User: The target is a PIN domain-containing protein: MSYLLDSNILIDFLNGHKETYAWVADQRKAGSILKISFVSRIEVLSLSELKDSQIKQIEDFLNTFDMNPFVSLDILGTAAALRRKKLLTLGDATIAATAIVGRMTLVTNDKKMLKVAKELVPVLSV

The starting nanobody, numbered sequentially along its chain, is: QVQLQESGGGLVQAGGSLRLSCAASGSVSSISASGWYRQAPGKQREFVAISGILRTEYAGSVKGRFTISRDNAKNTVYLQMNSLEPEDTAVYYCNVGVGSNNYWGQGTQVTVSA

Computed backbone of the complex, before any changes:
């Protein structure tokens, strides 16, 4: 099973949220493929007031997920199509497009993302 | 591969304190998160504390009494337990996220007598 984790899931993990921690641990034990978009890497590392030691720890954490630093034309086109509907921000549209093109389950606790993406790709909240 | 060994459990009277240690050995790289869970006889394993990179969360029943901490030089996670109550009696397990894996210790018994 392949999952694409939205930024809020990664942030919840970093904040020690028990449900998110347990879910990630269970998926890794099961051998699930956990992926992130480059958008999520930017958003997580953009948190205000991070200390240098925290940045290093977060980078190490993010590096444990699969992430292609190069974005395919299919993802760009799909994100643009979602943007034309004016329902999602550029970041959210790019994350959703990554899940759609990659045929992954999108994992998010954002209610807007759940509502919009469920019509296009499997979605899961934690 | 990482192995975890808990220690520091034992018998203590109510109101007392214990410090649990969880020493990680093997191929220990960057620890992404660490936590403590406990399981009383006949009950499900329950969350005690998780230390994430940004924040730590505690179960409501232990908040203010228990403190999780870590010594990165020793690859050891600690749980300081103060003001212990008989209801804290359980086997305590540590869980540590290293790389793409999570590891469990074998557990250490904590018994709090009235």
């Amino acid at each position: 099973m392949s999952y694409l984790l939205d930024s809020n899931i990664l942030i919840d993990f970093l904040n020690g949220h028990k449900e998110t921690y347990a879910w990630v641990a269970d998926q890794r034990k099961a051998g699930s493929i956990l992926k992130i978009s480059f958008v999520s890497r930017i958003e997580v590392l953009s948190l205000s007031e991070l200390k240098d030691s925290q940045i290093k720890q977060i980078e190490d954490f993010l590096n444990t997920f699969d992430m292609n630093p190069f974005v395919s034309l299919d993802i760009l086109g799909t994100a643009a199509a979602l943007r034309r509907k004016k329902l999602l921000t550029l970041g959210d549209a790019t994350i959703a497009a990554t899940a759609i093109v990659g045929r992954m389950t999108l994992v998010t606790n954002d209610k807007k993302m759940l509502k919009v993406a469920k019509e296009l790709v499997p979605v899961l909240s934690v | 591969q990482v192995q975890l060994q808990e220690s520091g459990g034992g018998l203590v009277q109510a109101g007392g304190s214990l410090r649990l240690s969880c020493a990680a050995s093997g191929s220990v790289s960057s620890i992404s998160a660490s936590g403590w869970y406990r399981q009383a006889p006949g009950k499900q394993r329950e969350f005690v504390a998780i230390s994430g990179i940004l924040r730590t969360e505690y179960a409501g029943s232990v908040k203010g009494r228990f403190t999780i901490s870590r010594d990165n030089a020793k690859n050891t996670v600690y749980l300081q337990m103060n003001s212990l109550e008989p209801e804290d009696t359980a086997v305590y397990y540590c869980n540590v996220g290293v790389g793409s894996n999570n590891y469990w210790g074998q557990g250490t018994q904590v018994t709090v007598s009235a």

Expert: All structures and binding outcomes here are computational estimates, and none has been measured.

User: What does I50R+R55G do to the binder in the first trial?

Expert: It is predicted to be harmful. In the binder's CDR2, I50 lies against target G16, K18 and Y21. Arginine hydrogen-bonds to target H17 but leaves K18 and Y21, while G55 lacks R55's backbone hydrogen bond to target L14. The pose shifts too, so neither replacement can be blamed alone.

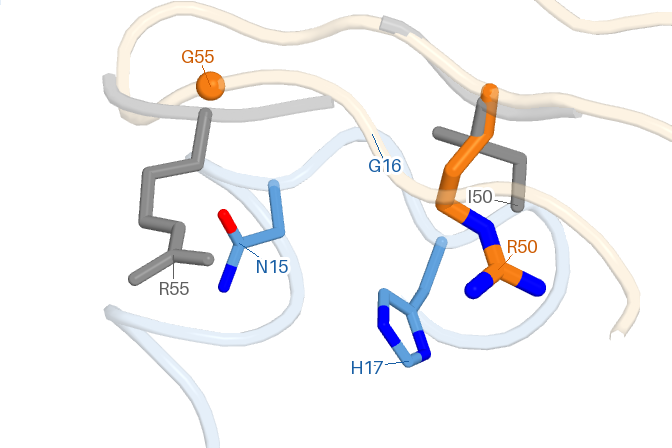
I50R+R55G near target N15, G16 and H17, with the old binder overlaid on the new pose, old side chains gray, new ones orange and target residues blue. Throughout, dashed lines are the polar contacts of just the one model drawn; only those that persist from model to model count as bonds in the text.

User: What about N102S?

Expert: Predicted binding is about the same, so the starting design stays. At this CDR3 position, serine is polar like asparagine and keeps both the hydrogen bond to target Y21 and the contact with target A25.

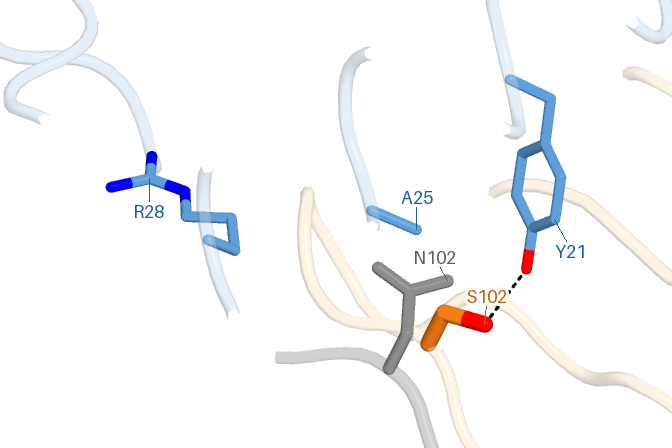
N102S beside target Y21, A25 and R28.

User: And T56H?

Expert: The predicted effect is positive, making this the best design so far. Both threonine and histidine only graze target N15 from CDR2, so the contacts do not explain the gain.

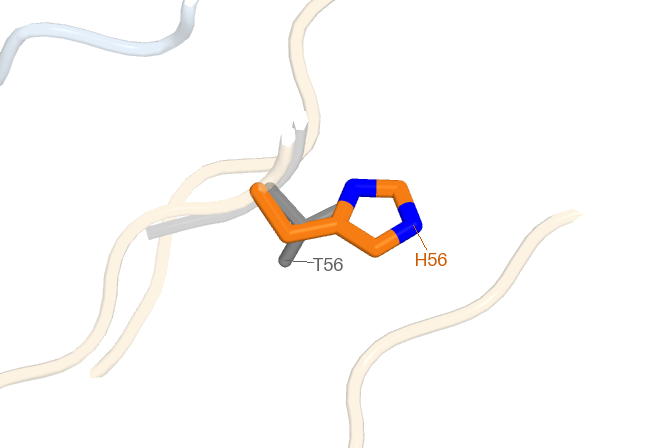
T56H, with no target residue close enough to draw.

User: How does I50L+R55Y+S100Q fare on top of T56H?

Expert: It is predicted to be harmless but no help, and is not kept. L50 covers target G16, K18 and Y21 as isoleucine does, and Y55 takes over arginine's contact with target N15. In CDR3, Q100 retains the hydrogen bond to the backbone of target T64 and also reaches target R28.

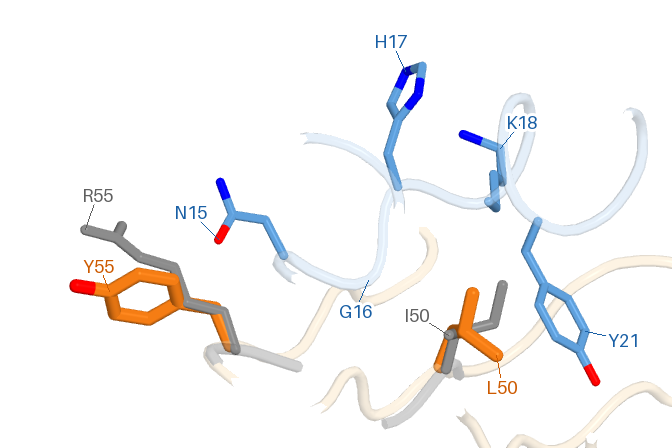
I50L+R55Y with target N15, G16, K18 and Y21.

User: What happens with L54Q?

Expert: Predicted binding is much weaker. The binder's L54, in CDR2, rests against target L14, and their backbones share a hydrogen bond. With glutamine, the binder cannot be placed reliably, so its contacts are unknown. A polar amide probably suits this hydrophobic spot poorly.

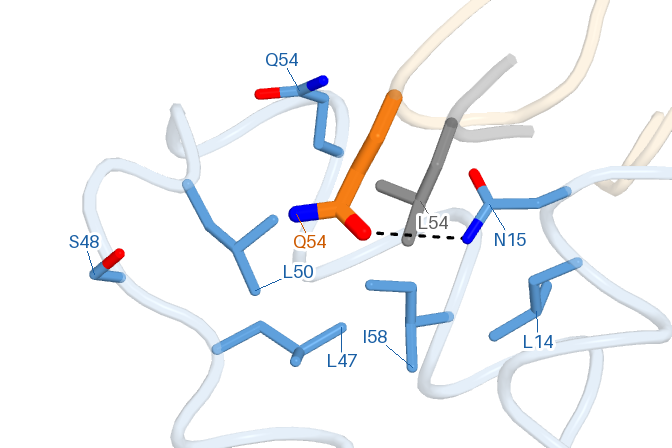
L54Q near target L14, L47, L50 and I58.

User: And L54W+N102V?

Expert: This pair is predicted to be very harmful. W54 spreads over target L14, N15, L47, L50 and I58 but loses the backbone bond to L14, and the binder's I50 and E57 lose contacts with target K18. V102 trades the hydrogen bond to target Y21 for nonpolar contact. The bulky indole may displace CDR2, though this trial does not isolate it.

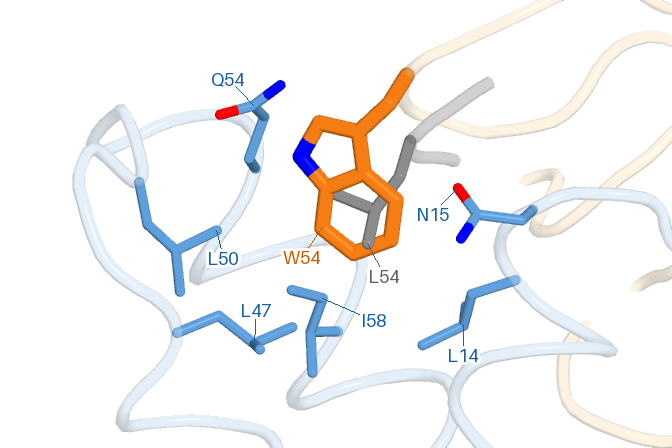
L54W among target L14, N15, L47, L50 and I58.

User: What does S30L+R55Q do?

Expert: The design is predicted to bind more weakly. In CDR1, S30 hydrogen-bonds to target D60, whereas leucine only touches D60 and F61. Q55 meets target N15 as arginine does. Losing a hydroxyl beside a carboxylate is a plausible cause, but the replacements are not separated.

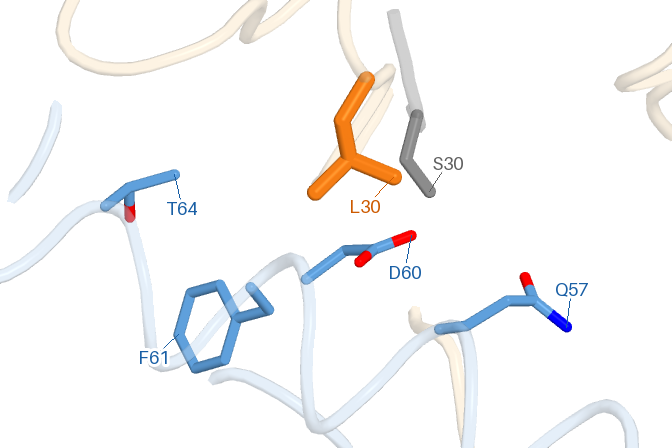
S30L beside target Q57, D60, F61 and T64.

User: How about S32W+I53F?

Expert: The predicted effect is strongly negative. In CDR1, S32 touches target F61, and tryptophan extends to F13, V24, R28 and T64 as well. In CDR2, F53 keeps isoleucine's contacts with target L14, Q57 and I58. Meanwhile, the binder's S100 and N102 lose their hydrogen bonds to target T64 and Y21, suggesting that added bulk pushes CDR3 out of place.

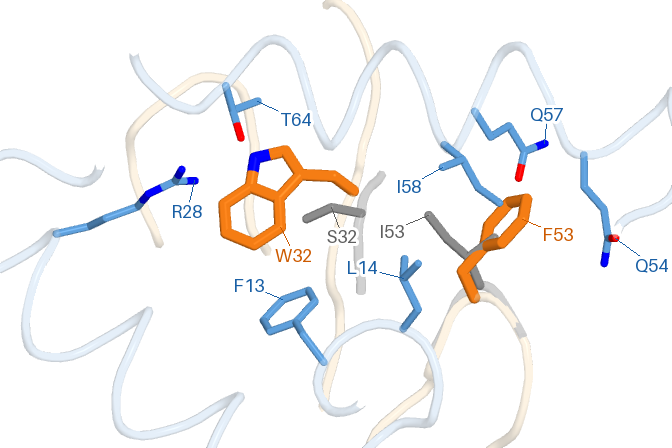
S32W+I53F with target F13, L14, R28, Q57, I58 and T64.

User: What comes of R55G+S100R?

Expert: Predicted binding is stronger, and both join T56H in the best design so far. G55 exchanges arginine's contact with target N15 for a backbone hydrogen bond to target L14, and the binder's H56 gains one to N15. R100 keeps serine's bond to the target T64 backbone, lies along target R28 and T64, and forms a salt bridge with target D66. Both glycine's flexibility and the new charge pair may contribute.

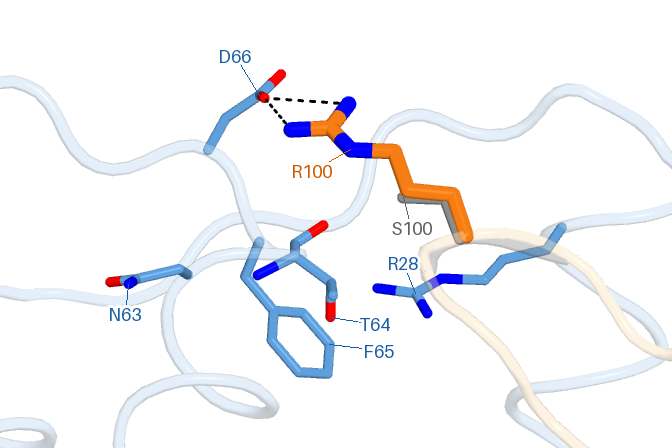
S100R near target R28, T64 and D66.

User: And N95L+G99R+R100G?

Expert: This CDR3 combination is predicted to bind far more weakly. L95 still touches target Y21 but loses asparagine's hydrogen bond to it. R99 loses glycine's backbone bond to target R28, and G100 gives up the bond to target T64 and the salt bridge with target D66. An arginine one position earlier does not recover that charge pair.

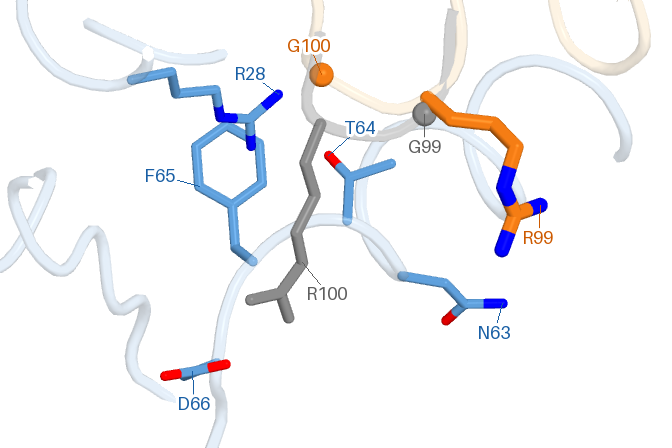
G99R+R100G near target R28, T64 and D66.

User: What is the result of A33G+S34A+E57S?

Expert: It is predicted to be helpful, and all three enter the best design so far. In CDR1, G33 swaps alanine's contacts with target F13 and Y21 for a backbone hydrogen bond to Y21, which A34 just brushes. In CDR2, E57 pairs with target K18 but also sits near the like charge of target E19, while S57 bonds to the target G16 backbone instead. Relief of repulsion or a closer fit at Y21 could explain the gain.

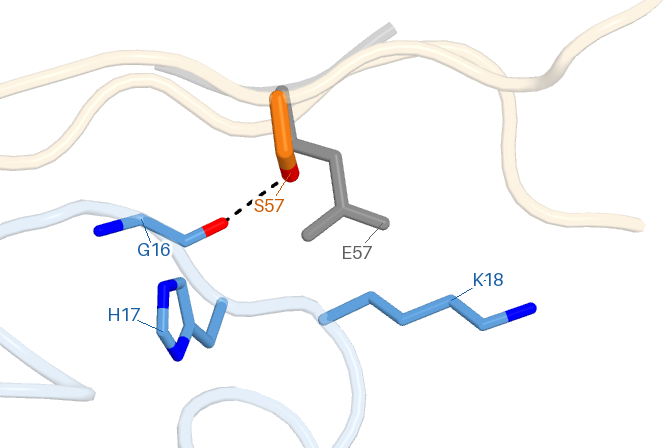
E57S beside target G16, H17 and K18.

User: What does N102T do on that design?

Expert: The predicted effect is neutral, so N102 stays. Threonine keeps the contact with target A25 and drops the hydrogen bond to target Y21, which suggests that this bond contributes little.

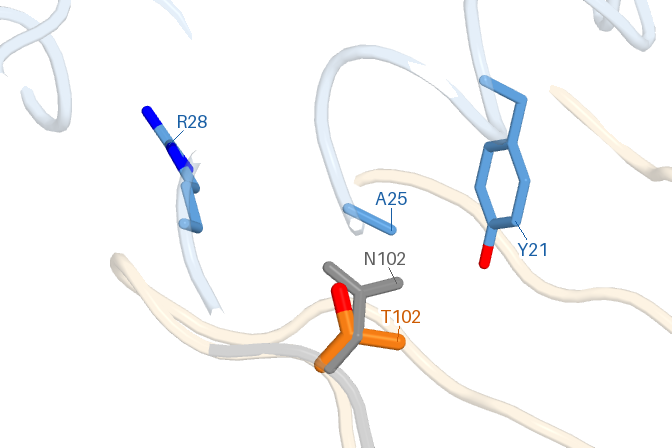
N102T with target Y21, A25 and R28.

User: And R100K?

Expert: Predicted binding is essentially unchanged, and R100 is retained. Lysine loses the hydrogen bond to the target T64 backbone but still touches T64 and pairs with target D66. Positive charge on a long side chain seems to be the useful feature.

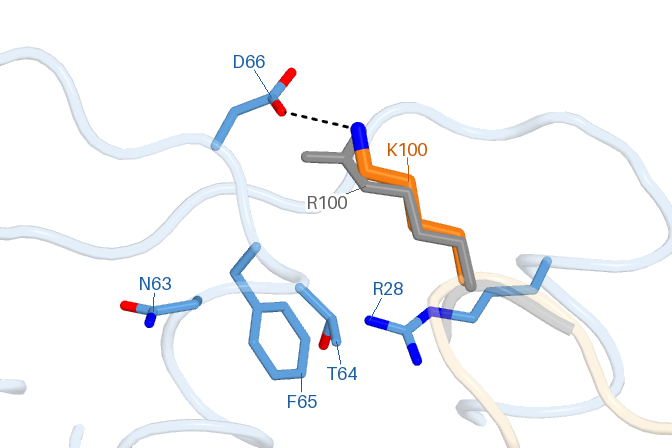
R100K beside target R28, T64 and D66.

User: How does L54F fare?

Expert: It is predicted to be very harmful. Phenylalanine keeps leucine's contacts with target L14 and I58 and adds N15, L47 and L50, but the binder's neighboring G55 loses its backbone bond to L14. The rigid ring may distort the loop, costing more than the extra contact returns.

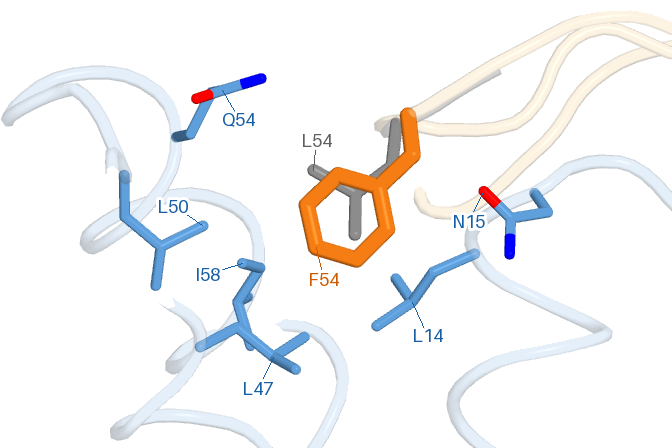
L54F among target L14, N15, L47, L50 and I58.

User: What about N102V alone?

Expert: This replacement is predicted to be harmless, though it is not carried forward. Valine stays against target A25 without the hydrogen bond to target Y21. That points to L54W as the likely problem in L54W+N102V, although the surrounding design differs.

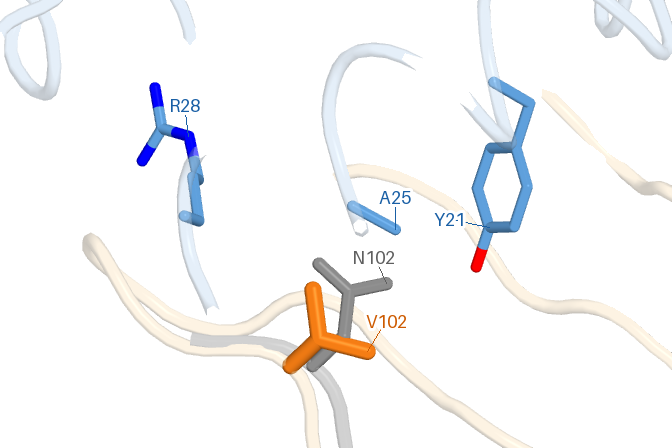
N102V near target Y21, A25 and R28.

User: What happens with G33N+L54M+G99F?

Expert: The predicted effect is negative. N33 touches target F13 and Y21 but loses glycine's backbone bond to Y21. M54 keeps leucine's contacts and adds target N15 and L47, while F99 gains a backbone bond to target R28 and leans on target T64. The binder's R100 also ends up near the like charge of R28. That repulsion or the lost bond may matter, but no single cause is isolated.

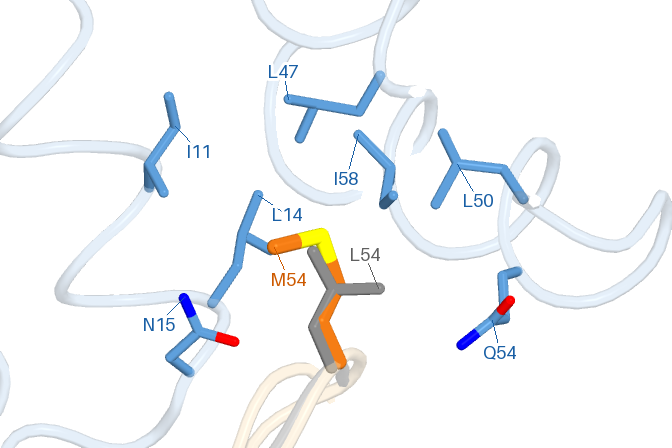
L54M with target L14, N15, L47 and I58.

User: And S30A+G55P+N102Q?

Expert: Predicted binding is far weaker. The binder's S30, G55 and N102 hydrogen-bond to target D60, L14 and Y21, respectively. The variant has no dependable modelled position, so contacts cannot show which replacement is responsible.

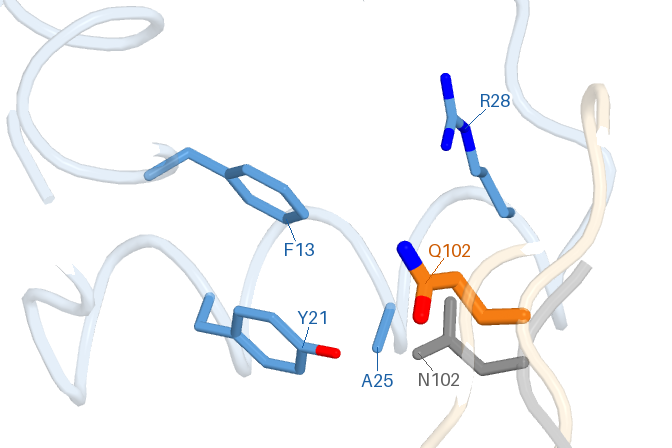
N102Q near target F13, Y21, A25 and R28.

User: What does G55P do by itself?

Expert: It is predicted to be very harmful, enough to account for the previous trial, and the binder's placement is again uncertain. Proline lacks a backbone NH and restricts the loop's shape, so it probably disrupts the backbone pairing that G55 makes with target L14.

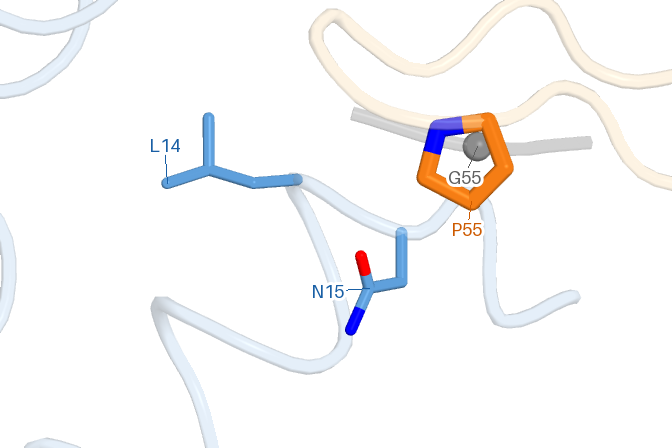
G55P beside target L14 and N15.

User: How about S30R+G52L?

Expert: The design is predicted to bind much more weakly. R30 replaces serine's hydrogen bond to target D60 with a salt bridge. In CDR2, G52 only skims the target, whereas leucine presses on its F13, L14, G16 and Y21. The binder's S32 loses contact with target F13 and F61, and G33 loses its bond to Y21, so either larger side chain may be prying CDR1 away.

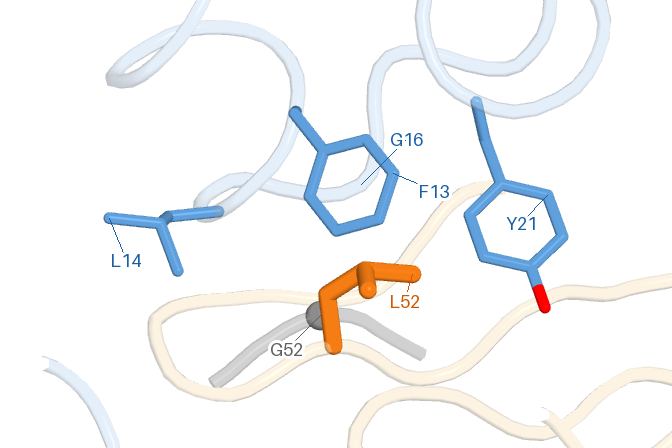
G52L among target F13, L14, G16 and Y21.

User: Which design is best overall?

Expert: The one carrying A33G+S34A+R55G+T56H+E57S+S100R, which is predicted to bind far more tightly than the start and has a confidently modelled interface.

Its sequence is: QVQLQESGGGLVQAGGSLRLSCAASGSVSSISGAGWYRQAPGKQREFVAISGILGHSYAGSVKGRFTISRDNAKNTVYLQMNSLEPEDTAVYYCNVGVGRNNYWGQGTQVTVSA

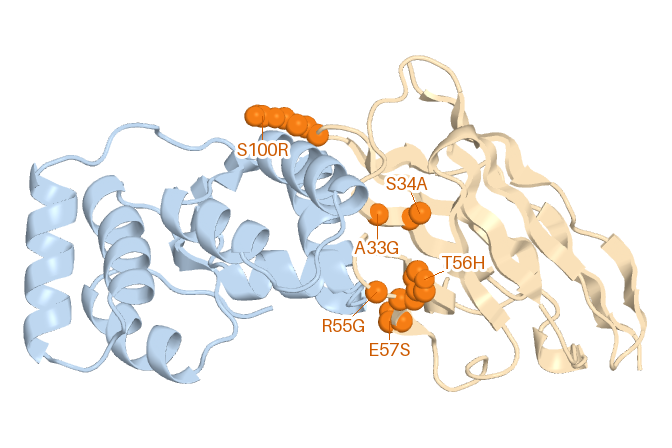
The whole final complex, with the target pale blue, the binder pale orange and side chains that differ from the start as orange spheres.

User: What does this target want from a binder?

Expert: The predictions favor a CDR2 whose backbone pairs with the target, with binder I53, L54 and G55 bonding to target L14, and binder H56 to target N15. Leucine is preferred at 54, where polar and aromatic replacements fare badly. Histidine beats threonine at 56, and G55 and S57 each belong to a favorable combination. Binder position 50 suits an aliphatic side chain against target G16, K18 and Y21.

In CDR1 they favor small residues: S30 bonding to target D60, S32 against target F13 and F61, and G33 close to target Y21. In CDR3 they favor arginine or lysine at 100, facing target D66. The best design also keeps N95 bonded to target Y21, while position 102 accepts asparagine, serine, threonine or valine.

The predictions argue against proline at binder position 55 and, less certainly because those replacements come in combinations, against bulk at 30, 32 and 52. Extra contact tends not to pay when it disturbs the fit of neighboring residues.